# Mutating a nanobody against a DUF1643 domain-containing protein

The surface this nanobody covers on its target, a DUF1643 domain-containing protein, is made of an exposed loop, the neighbouring end of a helix and a small nonpolar patch. The binding outcomes below, like the structures, are computed estimates that no experiment has checked.

Target sequence: MSAVLSECGLYRYRLERSVNLGRPFEPRSVAFIGVNPSTADAVSDDPTIRKMVGFARQWGYSRILVGNLFAYRAADVRELRRVYLDPFGAGTLFETESVYLLDILQEAELLVPCWGDRKKLPRVLRERVIDVLSMLRQQLKPVCHLGLTAGGDPKHPLYLPYSTELQLWE

Starting nanobody: QVQLVESGGGLVQAGDSLRLSCAASGRTSSIVRMGWFRQAPGKERERVASIVLVITEPDYADSVKGRFTISRDNAKRTLYLQMNTLKPEDTAVYYCAAEDQDGNYYWGQGTQVTVSS

Computed backbone of the complex, before any changes:
């Protein structure tokens, strides 16, 4: 169980959680890519992380890696506009976040985007979805989802039943 | 609860091919991983190939990459190992293994593969 945060604590670049599987088989990791970390996820009672662990167990993965479109920790995605469009701080944020996200995508054997409907993001930030989709396509490994929204975005896992089918995204 | 039965082993010459089968029965709906392991005399059991059942991307030990292919037939609930270009060092008892979502694991009884030079 670990997380990688910025020195100021406002950004979470990566989260890992173990799933009790893997013997006698070798460990395997699944990456989930959400929208941004919540401010309440420093402790073990984050419902989204527990749901991701439950899905990974069902699929036979022994570890989850969690990345996001945006690393900034916020309960409300509307705060992302202030942070990522600030002219004094925004220019290098995506470069740093993309380095960490790329490492997650390269490390995991299965990639599961789950950021939900991009229309919930400020319009000017929706281009990040296109950038991350490009990163996913470049990995040459399975990319799956738990269903698509009407707009074609991968659904967030929190309120999906565990009976939800994992689907290959082509 | 889950039974695994291997078949297809035998005595072959170097360069030959063999196909192993593993039939799964019982409470198979909770199985999440399956694979092949082998144990040569005087050595520890080693993983040969494995597959996560929710996707089709297999993983192989380096010593068998390019020569062995793991596959399955969902309708028959059967796992296969196609072994091509066999070498004397592939001589071992081959075991089918499965793991369920609760972390329980199951082994077959094994099938002997002997590769003569």
């Amino acid at each position: 169980m670990s997380a990688v945060l910025s020195e100021c604590g406002l950004y979470r670049y990566r989260l890992e959680r173990s799933v009790n599987l893997g013997r006698p088989f070798e460990p395997r990791s699944v990456a989930f890519i959400g929208v941004n970390p919540s401010t309440a996820d420093a402790v073990s009672d984050d419902p989204t992380i527990r749901k991701m662990v439950g899905f990974a167990r069902q699929w036979g993965y022994s570890r989850i890696l969690v990345g996001n479109l945006f690393a900034y920790r916020a309960a409300d995605v509307r705060e992302l506009r202030r942070v990522y469009l600030d002219p004094f701080g925004a220019g290098t944020l995506f470069e740093t976040e993309s380095v960490y996200l790329l490492d997650i995508l390269q490390e995991a054997e299965l990639l599961v985007p789950c950021w939900g409907d991009r229309k919930k993001l400020p319009r000017v930030l929706r281009e990040r979805v296109i950038d991350v989709l490009s990163m996913l396509r470049q990995q040459l490994k399975p990319v799956c989802h738990l269903g698509l929204t009407a707009g074609g975005d991968p659904k967030h896992p929190l309120y999906l039943p565990y009976s939800t089918e994992l689907q290959l995204w082509e | 609860q889950v039974q695994l039965v291997e078949s297809g082993g035998g005595l072959v010459q170097a360069g030959d091919s063999l196909r192993l089968s593993c039939a799964a029965s019982g409470r198979t709906s909770s199985i999440v991983r399956m694979g092949w392991f082998r144990q040569a005399p005087g050595k520890e059991r080693e993983r040969v190939a494995s597959i996560v059942l929710v996707i089709t991307e297999p993983d192989y030990a380096d010593s068998v990459k390019g020569r062995f292919t793991i596959s399955r037939d969902n309708a028959k609930r059967t796992l296969y190992l196609q072994m091509n270009t066999l070498k004397p060092e592939d001589t071992a008892v081959y075991y089918c293994a499965a793991e369920d979502q609760d972390g329980n694991y199951y082994w077959g009884q094994g099938t002997q593969v002997t590769v003569s030079s």

Numbering is sequential along each chain, rather than by an antibody scheme. The target's loop runs from N20 to E26, with R28 on the strand that follows. Its helix ends in R57, Q58 and W59, followed by G60 and Y61, and the nonpolar patch includes L110, P142, C144 and L166. The binder meets these with its three variable loops, CDR1 to CDR3, and part of its framework.

## I to M at position 55

This mutation sends predicted affinity sharply down. In CDR2, the binder's I55 rests on the target's P142, and the longer methionine also reaches L110 and C144. Elsewhere, the binder's Y105 gains contacts while its E99 loses hold of the target's L21 and G22. A change at 55 may therefore disturb how the whole binder sits. The starting design stays.

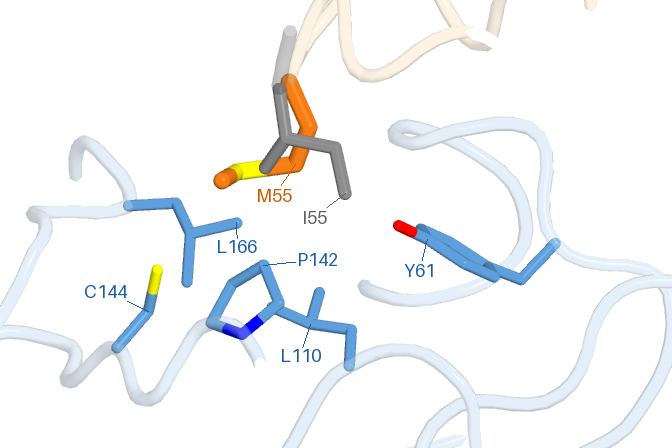
I to M at position 55 near target L110, P142 and C144, with the old side chain gray, the new one orange and target residues blue. Here and below, any dashes link polar atoms that lie close in one sampled model; the discussion ignores those that don't recur across predictions.

## V to I at position 54 and D to S at position 100

Together, these probably leave the binder holding about as tightly, by prediction. Valine in CDR2 touches the target's W59 and L166, whereas isoleucine keeps only W59. Aspartate in CDR3 merely grazes the target's L21, and serine finds no lasting partner. Their separate effects are unknown, and neither is kept.

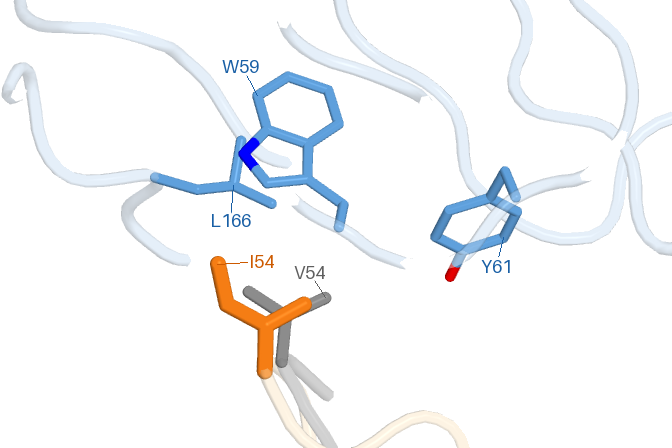
V to I at position 54, with target W59, Y61 and L166.

## R to L at position 33 and V to L at position 54

This variant is predicted to lose much of its affinity. The binder's R33, in CDR1, lies against the target's F25 and G60 and hydrogen-bonds to the backbone of E26, a bond leucine's side chain cannot make. The variant has no reliably modelled pose, so its contacts are unknown and neither mutation can be blamed alone. Both are dropped.

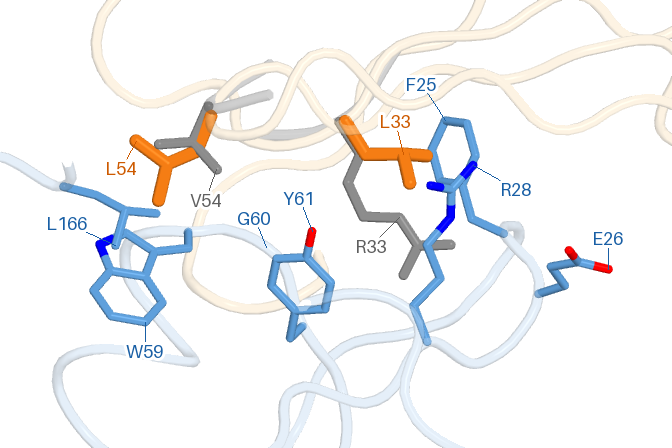
R to L at position 33 and V to L at position 54, overlaid on the earlier pose near target F25, E26, W59 and L166.

## E to D at position 57

Computed affinity stays about level. The binder's E57, in CDR2, touches the target's P142 and bonds through its backbone to R28. The shorter aspartate trades these for a salt bridge with R28, plausibly an even exchange. E57 stays.

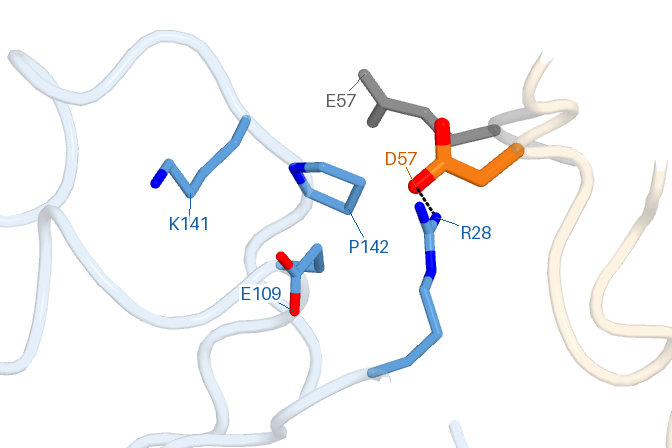
E to D at position 57, with target R28 and P142.

## R to S at position 33 and I to K at position 55

The prediction is that this pair leaves the binder holding far less tightly. Serine lacks arginine's reach toward the target's F25 and E26, and lysine brings a charge to the position facing the nonpolar P142. Either could hurt, but no trustworthy pose emerges to show how. Both are discarded.

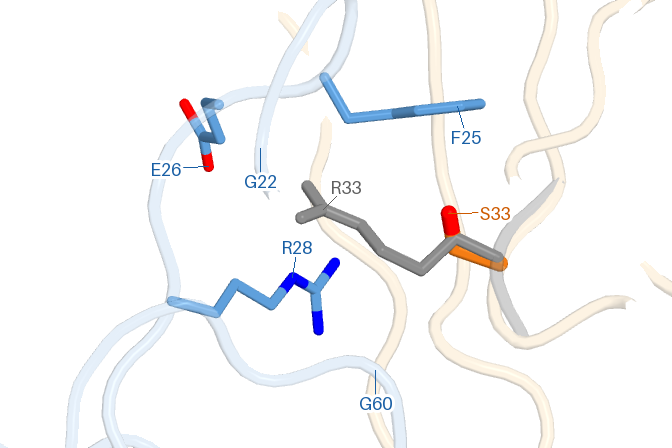
R to S at position 33, overlaid on the earlier pose near target F25, E26 and G60.

## E to Q at position 99

This variant is expected to gain affinity. In CDR3, glutamate touches the target's L21 and F25 and hydrogen-bonds to the backbone of G22. Glutamine keeps F25 and bonds to the backbone of R23 instead. A neutral amide can both donate and accept hydrogen bonds and is easier to bury than a charge, which may suit this loop. The variant becomes the best design so far.

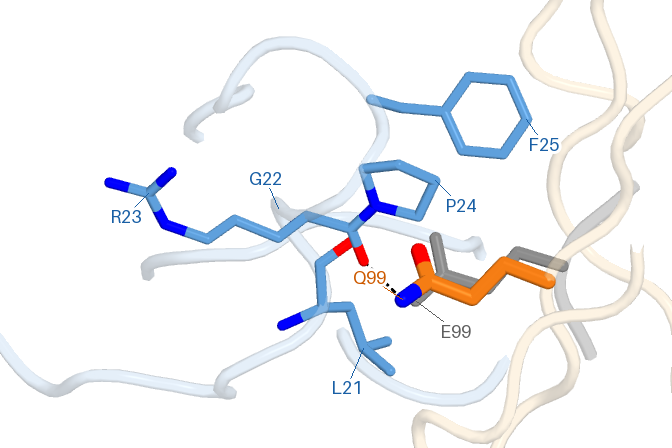
E to Q at position 99, with target L21 through F25.

## Q to P at position 101

Predicted affinity goes down. The binder's Q101, in CDR3, leans on the target's Q58, while proline moves to R57, touching it and forming a backbone hydrogen bond. The binder gains some contacts elsewhere, but its F37 and Y105 both leave the target's P24, which may outweigh them. Q101 stays.

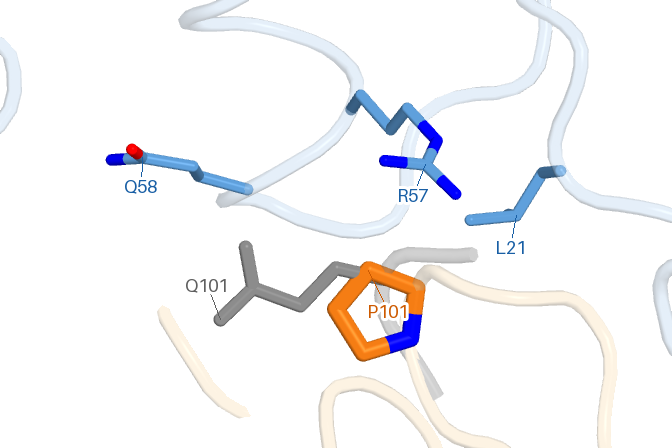
Q to P at position 101, with target R57 and Q58.

## D to N at position 59

In the model, this probably leaves binding far weaker. The binder's D59, in CDR2, sits near the like-charged E26 of the target but now forms a salt bridge with its R28. Neutral asparagine only brushes both, and the binder also loses contacts with the target's P24, Q58 and G60. The bridge seems to steady this particular pose, and D59 is retained.

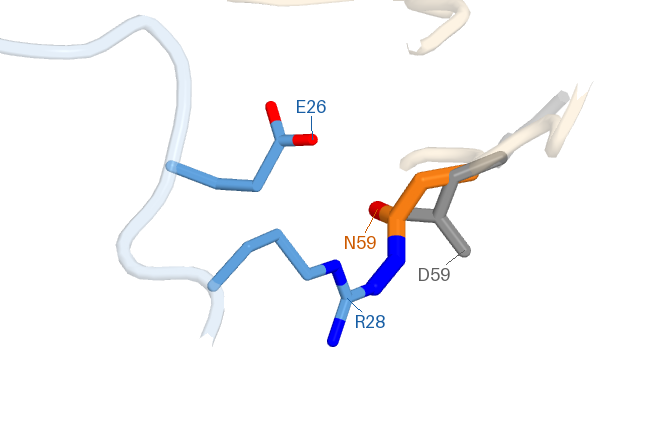
D to N at position 59, with target E26 and R28.

## D to E at position 102

This variant is predicted to match the affinity of the best design so far. Neither acidic side chain at this CDR3 position makes lasting contact with the target, so the extra length probably has nothing to act on. D102 stays.

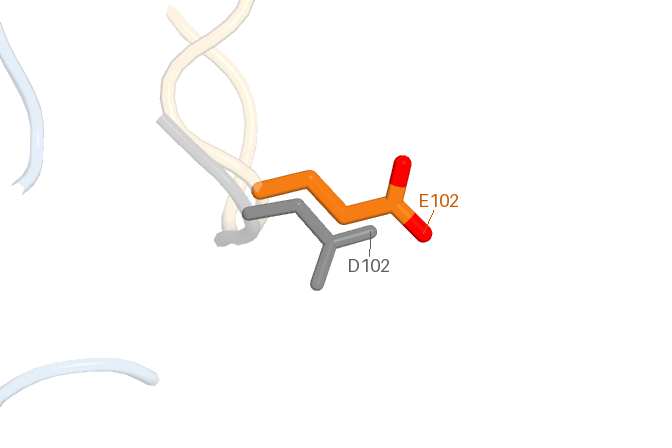
D to E at position 102, with no target residue close enough to draw.

## I to P at position 55

Computed affinity falls steeply. Here the binder's I55 only skims the target's Y61 and the nonpolar patch, yet with proline there is no dependable pose. As with methionine, the cause may lie in how CDR2 is shaped and seated, since light contacts alone explain little. I55 stays.

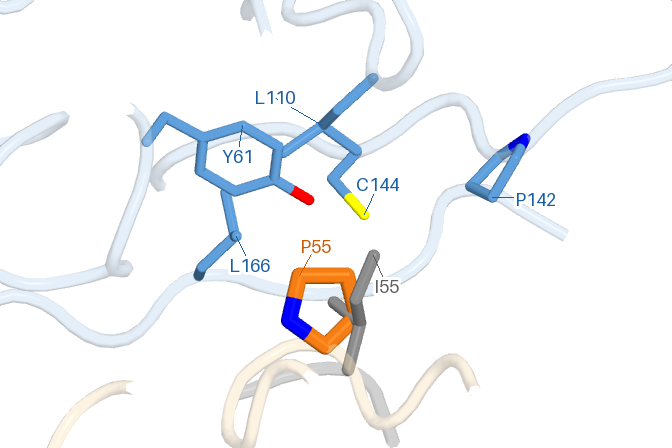
I to P at position 55, overlaid on the earlier pose near target Y61, L110 and P142.

## R to V at position 33

By prediction, the binder probably holds far less tightly. Arginine, despite the like charge of the target's R28 nearby, lies against F25, R28 and G60 and engages E26 through a salt bridge and a backbone hydrogen bond. Valine keeps only F25, and the binder's F37 and S50 lose contacts too. This single mutation suggests that arginine's length and polar tip anchor the interface, and R33 is kept.

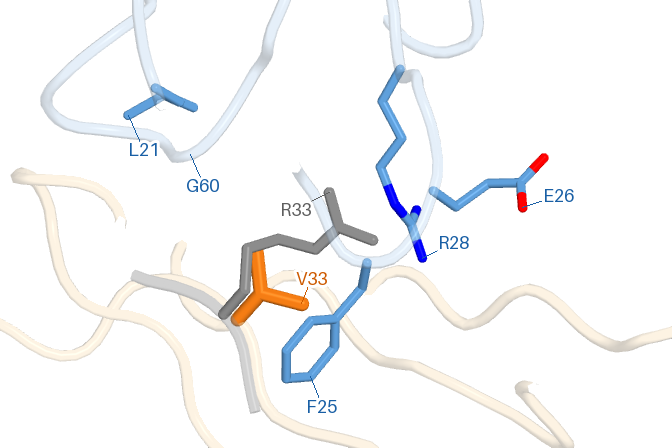
R to V at position 33, with target F25, E26, R28 and G60.

## P to L at position 58

This variant is expected to keep about the same affinity. Both side chains at this CDR2 position scarcely reach the target's R28. The binder's V32 and E57 pick up contacts, without a clear predicted benefit, so P58 stays.

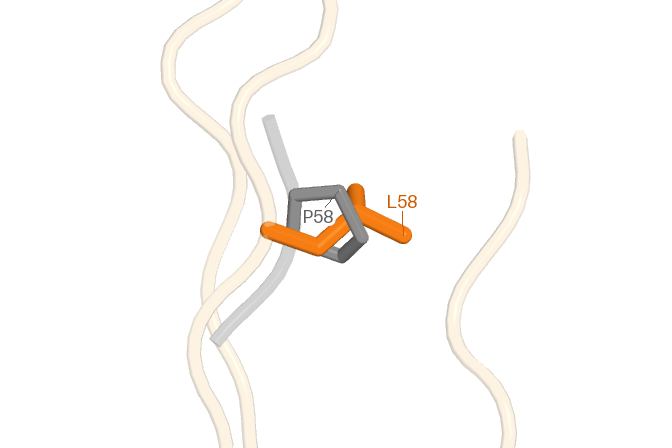
P to L at position 58, with no target residue close enough to draw.

## V to T at position 32 and G to D at position 103

Predicted affinity goes up. In CDR1, threonine keeps valine's contact with the target's G60 and adds W59. In CDR3, glycine hardly meets the target's N20, whereas aspartate rests against it and hydrogen-bonds to the backbone of L21. The binder's S50 loses a hydrogen bond to the target's E26. Either mutation or both could account for the gain, and both enter the best design so far.

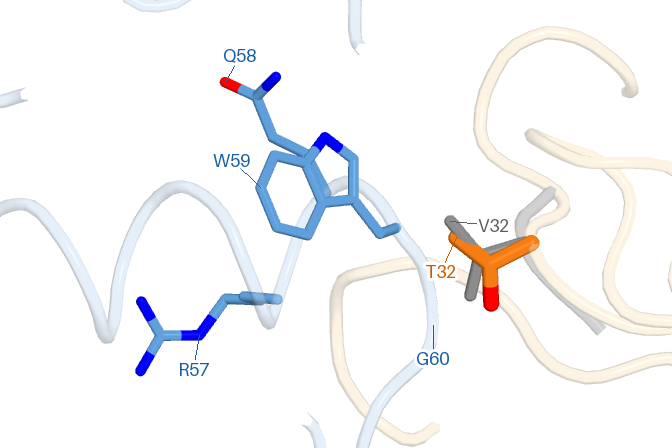
V to T at position 32, with target R57 through G60.

## Q to P at position 101, alongside T32 and D103

The model suggests this leaves binding about as tight. Proline again swaps the target's Q58 for R57, but this time the contacts with P24 survive, which may be why the earlier penalty disappears. Q101 is kept.

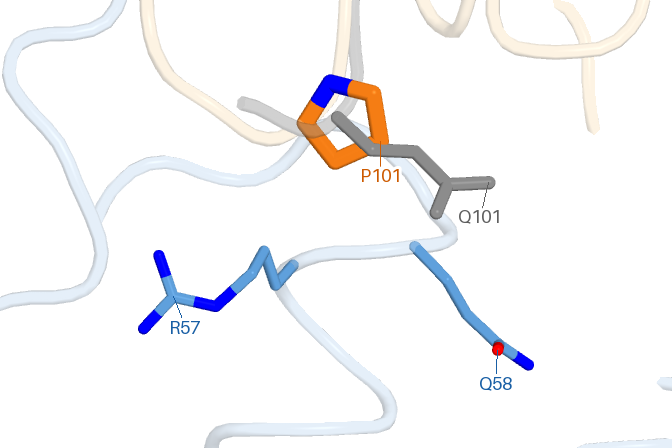
Q to P at position 101, with target R57 and Q58.

## Q to N at position 99

This variant is predicted to gain affinity. In the best design so far, glutamine touches the target's G22 and F25 but no longer bonds to R23. Asparagine keeps both contacts and restores that backbone hydrogen bond, while the binder's D103 adds one to the backbone of G22. The shorter amide appears to fit the loop more closely, and it is carried forward.

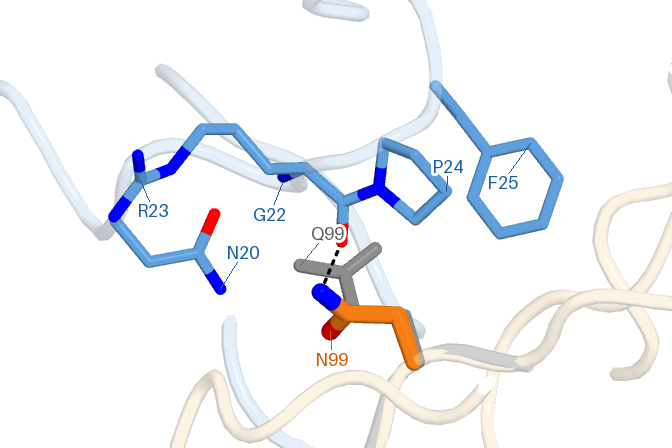
Q to N at position 99, with target G22, R23 and F25.

## D to N at position 59, alongside T32, N99 and D103

Computed affinity holds about level. The binder's D59 now only brushes the target's R28, and asparagine does the same. With no salt bridge left to lose, the charge seems to matter less than it did earlier. D59 stays.

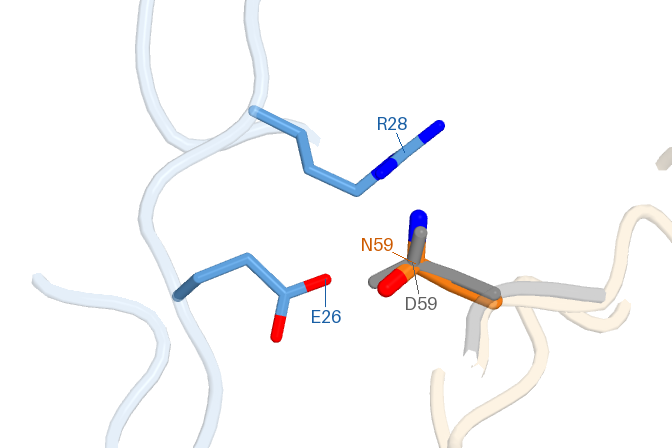
D to N at position 59, with target E26 and R28.

## The final design

The best design overall carries V to T at position 32, E to N at position 99 and G to D at position 103. It has a confidently modelled interface and is predicted to bind far better than the start.

Final nanobody: QVQLVESGGGLVQAGDSLRLSCAASGRTSSITRMGWFRQAPGKERERVASIVLVITEPDYADSVKGRFTISRDNAKRTLYLQMNTLKPEDTAVYYCAANDQDDNYYWGQGTQVTVSS

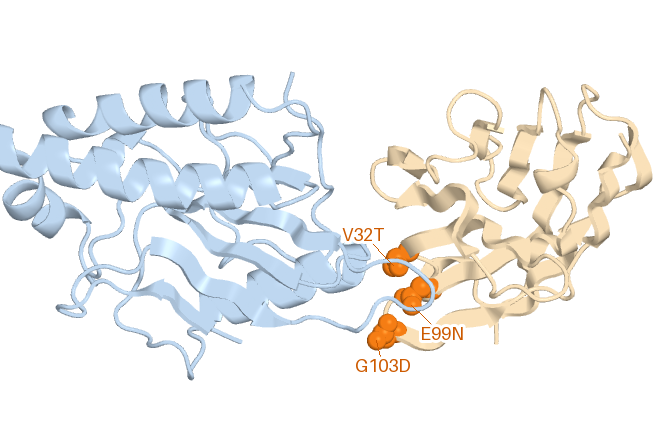
The final complex, with the target pale blue, the binder pale orange and the side chains that differ from the start as orange spheres.

## What this target wants

The predictions favor a binder that surrounds the target's P24 and F25 and hydrogen-bonds to the backbone of that loop. The binder's aromatic F37, Y105 and W107 cover P24, while R33, F37, S50, A97 and N99 meet F25, although the aromatic positions, S50 and A97 were never varied. Position 33 favors the long, polar arginine, and position 99 a short, neutral amide. Threonine at 32, by the target's helix end, and aspartate at 103, by its loop, are favored as a pair.

In CDR2, the predictions favor keeping the branched, nonpolar V54 against the target's W59 and L166, and I55 against P142. They argue against shortening R33, putting methionine or proline at 55, or removing the charge at 59 while it pairs with the target's R28. The mutations tried at binder positions 57, 58 and 102 change little, and proline at 101 is at best neutral.